User: The target is a DUF4279 domain-containing protein from Burkholderiales, possibly just one domain of it, and the binder is an 84-residue minibinder.

Target sequence: MESNNPPNFITLDVEIVSDEDLTLLANYFEKSAFVLGNQQVGDLYYLSLEPGWSDEEKTPESCARFFVEAIATLPRELKELWDRAKSRTFDFGFESGNVQPYYRGEISQQTLVKVVAVGASVTITIYQLSSPEEGSA

Starting binder: ESRIATFKGIFYDKDGNKIRIKVIVDLDNLEEYDYYLSSRYSGDFTAEVEVTDDDVVVKLTDKNGNIYTLTFDVDTGSPTFEVQ

This is the structural model for those sequences.
Amino acid sequence: MESNNPPNFITLDVEIVSDEDLTLLANYFEKSAFVLGNQQVGDLYYLSLEPGWSDEEKTPESCARFFVEAIATLPRELKELWDRAKSRTFDFGFESGNVQPYYRGEISQQTLVKVVAVGASVTITIYQLSSPEEGSA
Amino acid sequence: ESRIATFKGIFYDKDGNKIRIKVIVDLDNLEEYDYYLSSRYSGDFTAEVEVTDDDVVVKLTDKNGNIYTLTFDVDTGSPTFEVQ
Repeated sequence: MESNNPPNFITLDVEIVSDEDLTLLANYFEKSAFVLGNQQVGDLYYLSLEPGWSDEEKTPESCARFFVEAIATLPRELKELWDRAKSRTFDFGFESGNVQPYYRGEISQQTLVKVVAVGASVTITIYQLSSPEEGSA
Repeated sequence: ESRIATFKGIFYDKDGNKIRIKVIVDLDNLEEYDYYLSSRYSGDFTAEVEVTDDDVVVKLTDKNGNIYTLTFDVDTGSPTFEVQ
């Protein structure tokens, strides 16, 4: 029951770092996404977003498509806030697995063009899942 | 000019729920940090975070007293995980 965990996609986090308060952008996205964090550390502000609940299967493509459309249609003042950020990142998260088969997901060329068009970069985070493995003490 | 680091991890709690954590730290001022959990779990834990030059240690205590500890190596970002 617990022996097989193939690699899989978890979610997309959209992360924004700015020297300006991002609360207006966070409030806008609360209607359609999860605001994971809206935080200040040092002189910088960090906003982290995840797609909201949907009946559509959560894939790299569907998650990226949701956010590129949402960002492209931001009201002018919020789009300017997004554009002034120091960084804008689409972070695709995956679990590593312990069995075959490999995970294969696709982000279409059309969607990738739109990620670039909204000024975002892409990162990939692969989480290693461990049961509590307590030989370490 | 501050050096800001982020650390991301994932663990399973005692009920088998998959929980993600992110910690943001100012490496030039270690008192300045913040963290989040997957949003549906943010209220389920009491968190203690200790930041040093070498490690970021996050201890999460659930309402039953189980303690989940993630330790991130500051240089590599690699986490380790323990349950008490």

What is the site like?

Reply: It is mostly a surface of strands. The target offers acidic D13, E15, E50, D91 and E95, nonpolar or aromatic L36, V41, Y46 and Y127, and a loop around P132. All structures and binding outcomes here are computed rather than measured.

User: Each step mutates the parent, the best binder so far. Does it attach better after K8R, K22N, I24Y and V25W?

Reply: No, it is predicted to attach far less well. In the parent, K8 forms salt bridges with target D13, E15 and D91, K22 pairs with target E15, and I24 rests on target V41 and Y46. V25 hardly participates. The variant has no reliable placement, so lost charge and added bulk are only possible explanations.

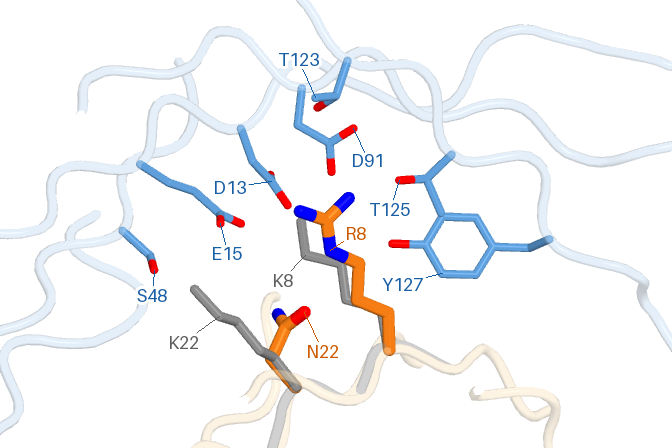
K8R and K22N laid onto the earlier pose near target D13, E15 and D91, with old side chains gray, new ones orange and target residues blue. The close-ups each come from a single predicted structure, whose polar contacts are dashed; a bond that most other predictions lack is treated as absent in the text.

User: Is K8P with I24N, V25A and D34A an upgrade?

Reply: No, a large predicted downgrade, again without a trustworthy pose. Proline removes K8's charge and tends to disrupt strands, asparagine makes position 24 polar, and alanine trims D34, which lay against target Q39. Any of these could contribute.

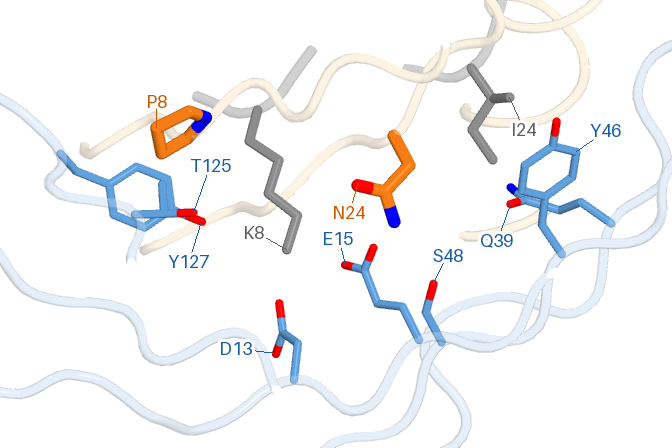
K8P and I24N laid onto the earlier pose near target D13, E15, Y46 and Y127.

User: Do I10Y, D34Y, Y36N and T61K strengthen, weaken or preserve binding?

Reply: They weaken it, by this estimate. The binder's I10 touched target Y127, and tyrosine adds a hydrogen bond to target E95. Y34 bonds to the backbone of target L36, while K61 stays off the interface. However, N36 loses contact with target S48, and the binder's Y35 loses its backbone hydrogen bond to target Q39. The losses may outweigh the gains.

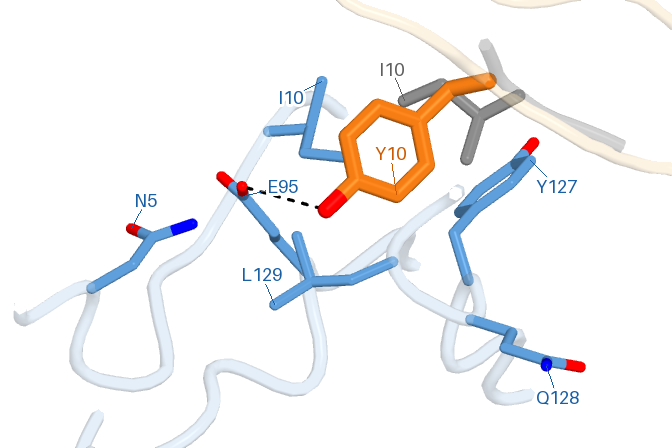
I10Y beside target E95, Y127, Q128 and L129.

User: Does the binder attach better with I4L alone?

Reply: No, predicted attachment is much poorer. I4 sat against target Y46, whereas leucine finds no lasting contact. The pose shifts, and the binder's K8, K18 and Y35 lose interactions with target D13, E95 and Q39, respectively. Isoleucine branches closer to the backbone and suits strands, so its shape may help seat the binder.

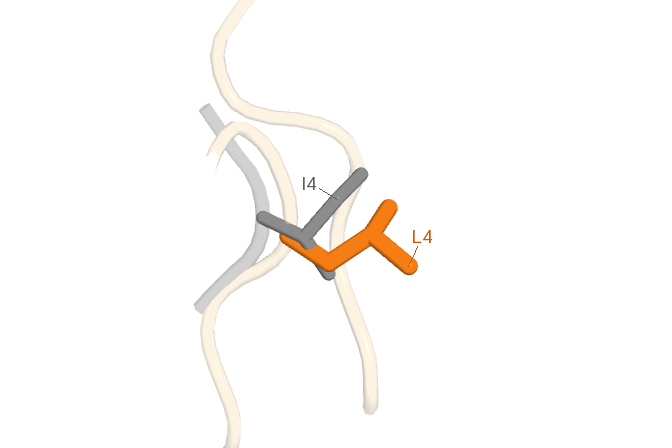
I4L with the old binder laid onto the new pose and no target residue near enough to draw.

User: Is the set K8F, K18I, E32Q and Y36M an upgrade?

Reply: No, a computed downgrade. F8 still meets target Y127 but cannot form salt bridges, and I18 trades the pairing with target E95 for contact with target I10. Q32 loses the hydrogen bond to target G42's backbone, while M36 keeps the tyrosine's partners. Removing positive charge opposite an acidic surface is a plausible cause.

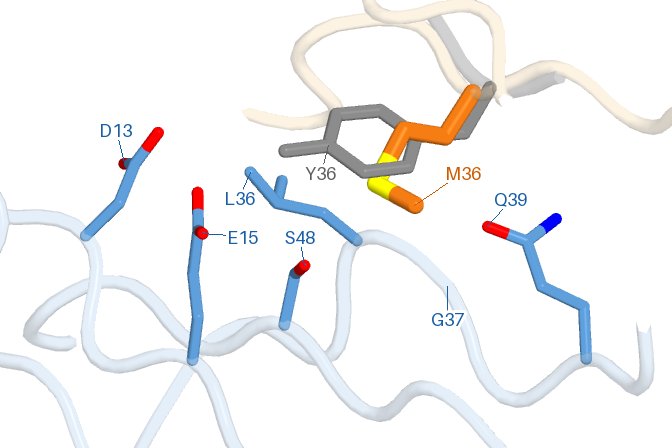
Y36M beside target L36, G37 and S48.

User: What is your estimate for Y12F, R20S, K22L and Y36F?

Reply: They greatly weaken predicted binding, and no dependable pose emerges. The parent's R20 pairs with target D13 and E50, its K22 with target E15, and its Y12 hydrogen-bonds to target E95. The replacements lack those charged or bonding groups, and position 36 loses its hydroxyl too, so the blame cannot be divided.

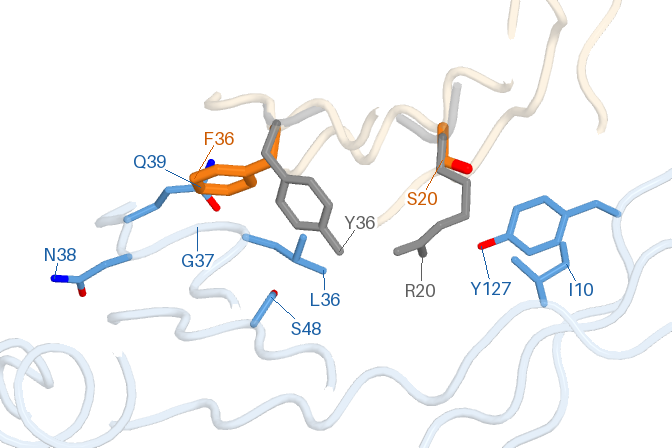
Y36F and R20S laid onto the earlier pose near target I10, L36, S48 and Y127.

User: Does it attach better after D34L, Y35F, Y36Q and F81W?

Reply: No, about as before in the prediction, so the parent stays. L34 extends to target V41 and Y46, Q36 hydrogen-bonds to target S48, and W81 adds bonds to target S130 and E133. Meanwhile, the binder loses the backbone bond from position 35 to target Q39 and K8's bridge to target D13. These changes may cancel.

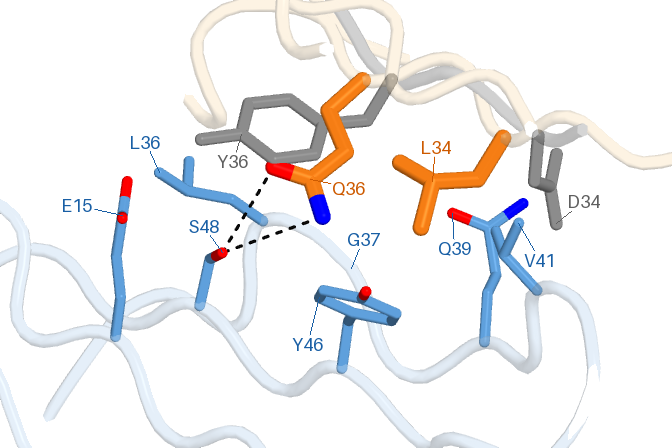
Y36Q and D34L near target L36, Q39, V41, Y46 and S48.

User: Is I24T an upgrade?

Reply: No, a modelled downgrade. Threonine keeps isoleucine's branching but is smaller and polar. Contact with target V41 and Y46 disappears and the binder adopts another pose, suggesting that this patch needs a sufficiently large nonpolar partner.

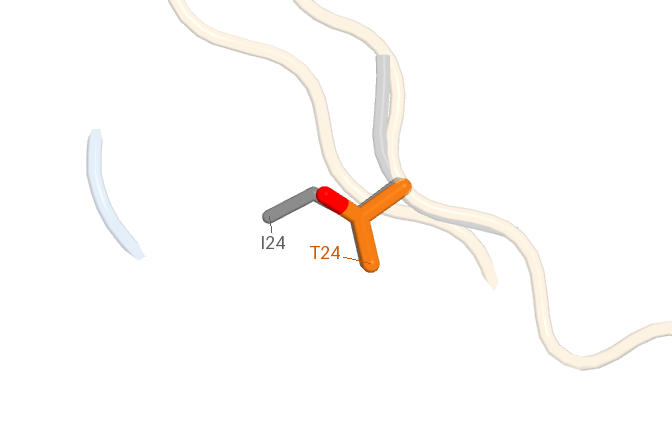
I24T with the old binder laid onto the new pose and no target residue within drawing range.

User: Does K18S strengthen, weaken or preserve binding?

Reply: It preserves it, by this estimate, and is not kept. Lysine formed a salt bridge with target E95, which serine scarcely reaches. That bridge seems dispensable, perhaps because water competes well for such charges.

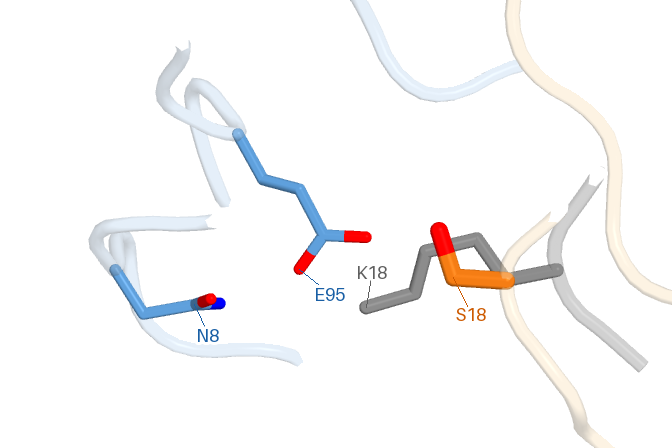
K18S near target N8 and E95.

User: Is attachment better with K22Q, Y35I, V51A and P79N?

Reply: No, it is predicted to be far worse. Q22 gives up lysine's salt bridge to target E15 and hydrogen bond to target S48, and I35 loses the backbone bond to target Q39. A51 remains away from the target. N79 gains a backbone bond to target Q128, apparently too little to compensate.

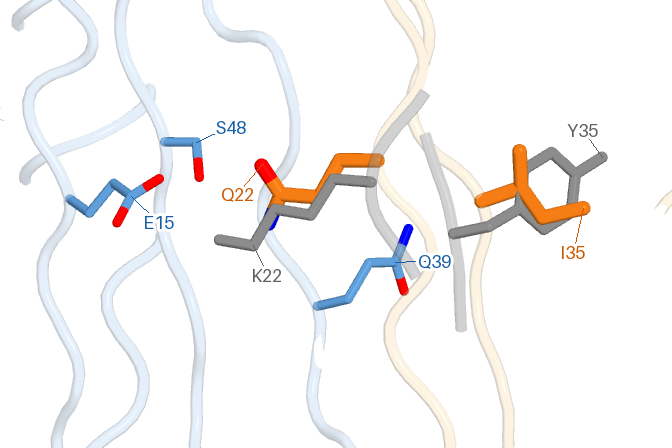
K22Q and Y35I near target E15, Q39 and S48.

User: Is E32D an upgrade?

Reply: Yes, a predicted upgrade, and it becomes the parent. Aspartate keeps this loop residue's hydrogen bond to the backbone of target G42 and adds contact with target V41. With the same charge on a shorter side chain, it probably fits more snugly.

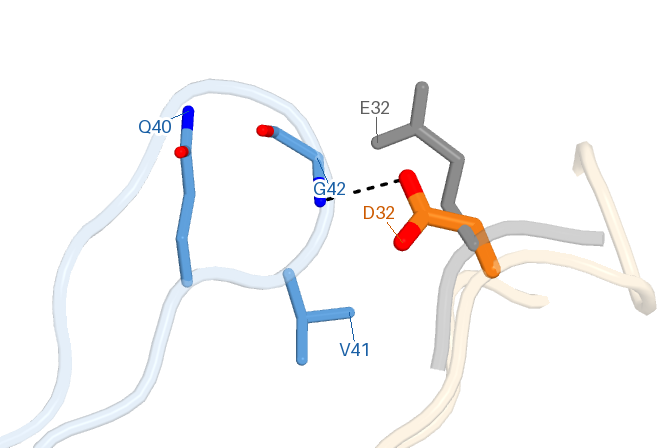
E32D beside target Q40, V41 and G42.

User: What is your estimate for F81L on this parent?

Reply: Predicted binding is preserved, and the parent stands. Phenylalanine lay against target S130 and P132. Leucine keeps the P132 contact and gains a bond between its backbone and that of target E133, so an aromatic ring seems unnecessary.

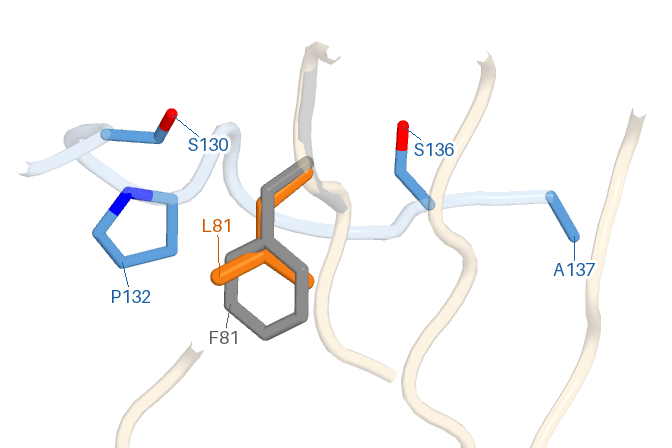
F81L near target S130 and P132.

User: Does the binder attach better after I10L, Y12R, D26N and F81L?

Reply: Yes, it is predicted to attach better, and all four mutations carry forward. L10 spreads from target Y127 to E95 and L129. R12 swaps a hydrogen bond to target E95 for contact with target L129, L81 lines target S130 to E133, and N26 remains marginal. Broader packing may explain the gain, despite K8 losing its bridge to target D13. F81L alone was neutral, and no single mutation can be credited.

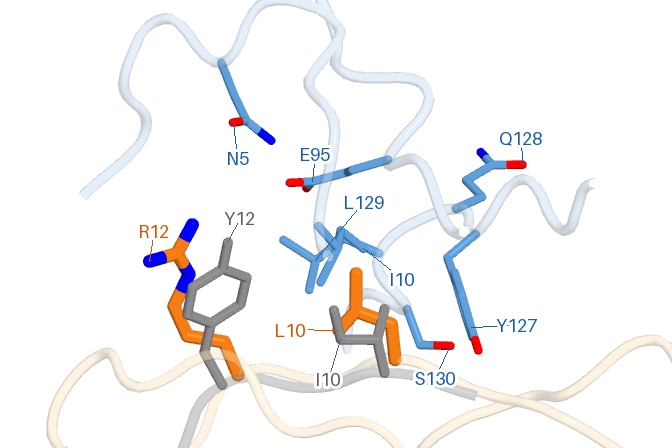
I10L and Y12R near target E95, Y127, L129 and S130.

User: Is D34M an upgrade?

Reply: No, more of a sidegrade in the prediction, and it is dropped. Methionine reaches beyond target Q39 to G37, V41 and Y46. The backbone bond to target Q39 passes from the binder's Y35 to Y33, and K8 loses its bridge to target E15. Extra contact need not bring a net gain.

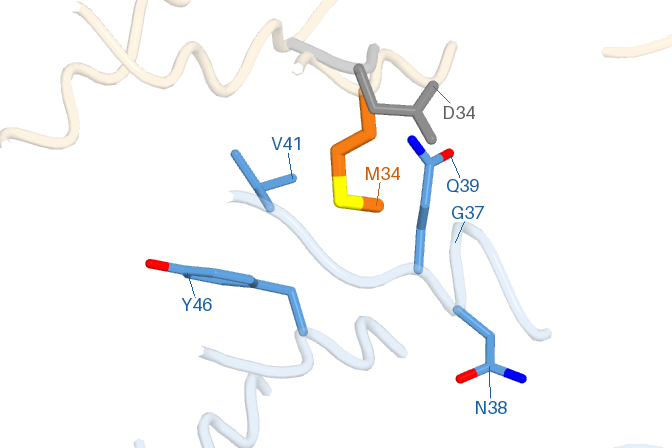
D34M beside target G37, Q39, V41 and Y46.

User: Do L10F, K18R, I24A and Y35H strengthen, weaken or preserve binding?

Reply: They weaken it greatly, by this estimate. F10 loses target L129 and the backbone bond to target S130, A24 no longer reaches target Y46, and H35 only grazes target Q39. R18 exchanges target E95 for D55 as its salt-bridge partner. Shrinking position 24 is a suspect, given I24T, but is not isolated here.

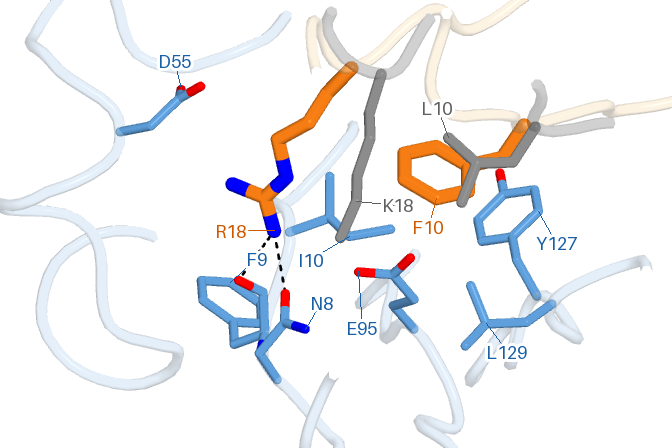
L10F and K18R near target I10, D55, E95, Y127 and L129.

User: Does it attach better with S2L, R20M, R40H and V83F?

Reply: No, modelled attachment is far poorer. M20 still lies against target I10 and Y127 but forfeits the salt bridges to target D13 and E50, and H40 loses arginine's bridge to target D55. L2 settles against target G42, and F83 stays on target P132. Nonpolar contact apparently cannot replace the lost charge pairing.

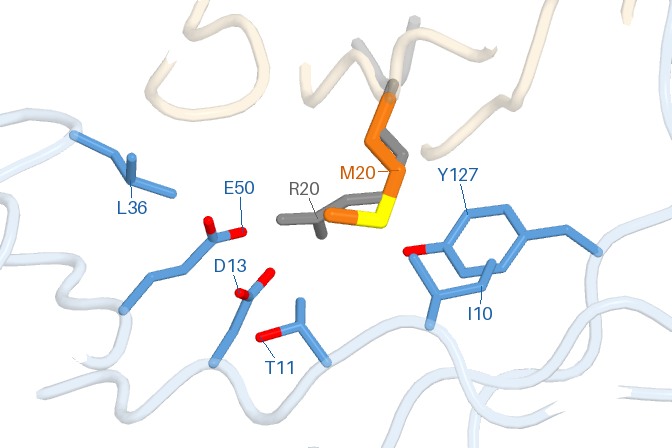
R20M among target I10, D13, E50 and Y127.

User: Is F11Y with R12M, D34I and L81K an upgrade?

Reply: No, a predicted downgrade. Y11 gains contact with target S130 and P132, M12 keeps target L129, and I34 adds target V41. However, K81 leaves the target loop that leucine lined, the pose shifts, and Y35's backbone bond to target Q39 goes. A charge may be unwelcome beside target P132, though the other mutations could contribute.

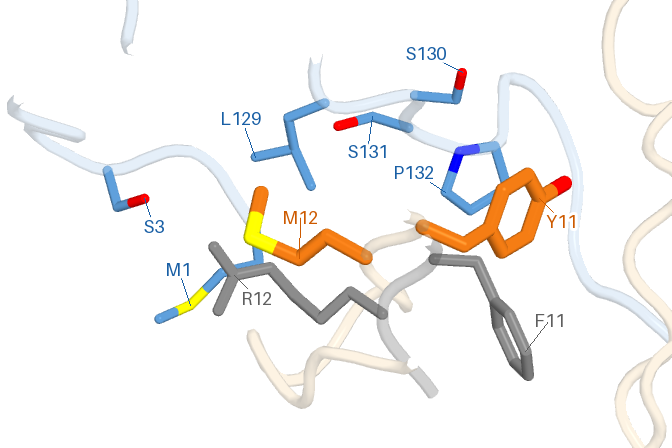
R12M and F11Y near target L129, S130 and P132.

User: Which design is best overall?

Reply: The one carrying I10L, Y12R, D26N, E32D and F81L. Its predicted binding is far better than the start's, and its modelled interface is confident.

Final binder: ESRIATFKGLFRDKDGNKIRIKVIVNLDNLEDYDYYLSSRYSGDFTAEVEVTDDDVVVKLTDKNGNIYTLTFDVDTGSPTLEVQ

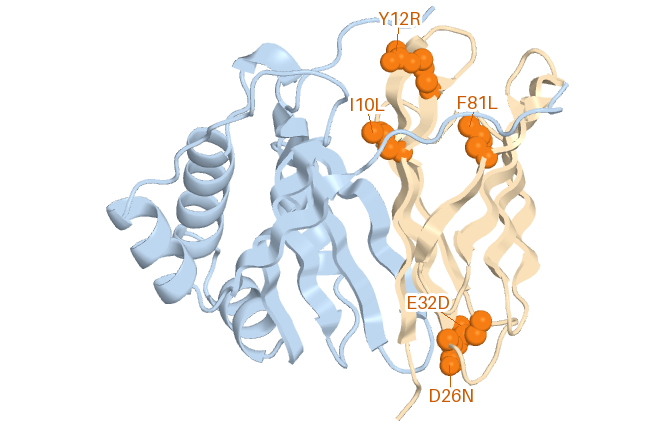
The whole final complex, with the target pale blue, the binder pale orange and side chains that differ from the start as orange spheres.

User: What does this target want from a binder?

Reply: The predictions favor positive side chains opposite its acids: K8 and K22 facing target E15, K8 also reaching target D91, R20 facing target D13 and E50, and R40 facing target D55. That evidence comes from combined mutations, and K18's charge proved dispensable when tested alone in an earlier parent.

Single mutations give clearer support for isoleucine at binder positions 4 and 24, by the target's V41 and Y46 patch, and for the short aspartate at 32, by target G42. The best design also places L10 against target Y127 and L129, Y36 against target L36, and nonpolar L81 and V83 against target P132, while Y35's backbone bonds to target Q39.

The predictions argue against reshaping position 4, making 24 smaller or polar, stripping charge from 8, 20 or 22, and possibly putting lysine at 81. Larger side chains at 34 add contact without any predicted benefit in these variants.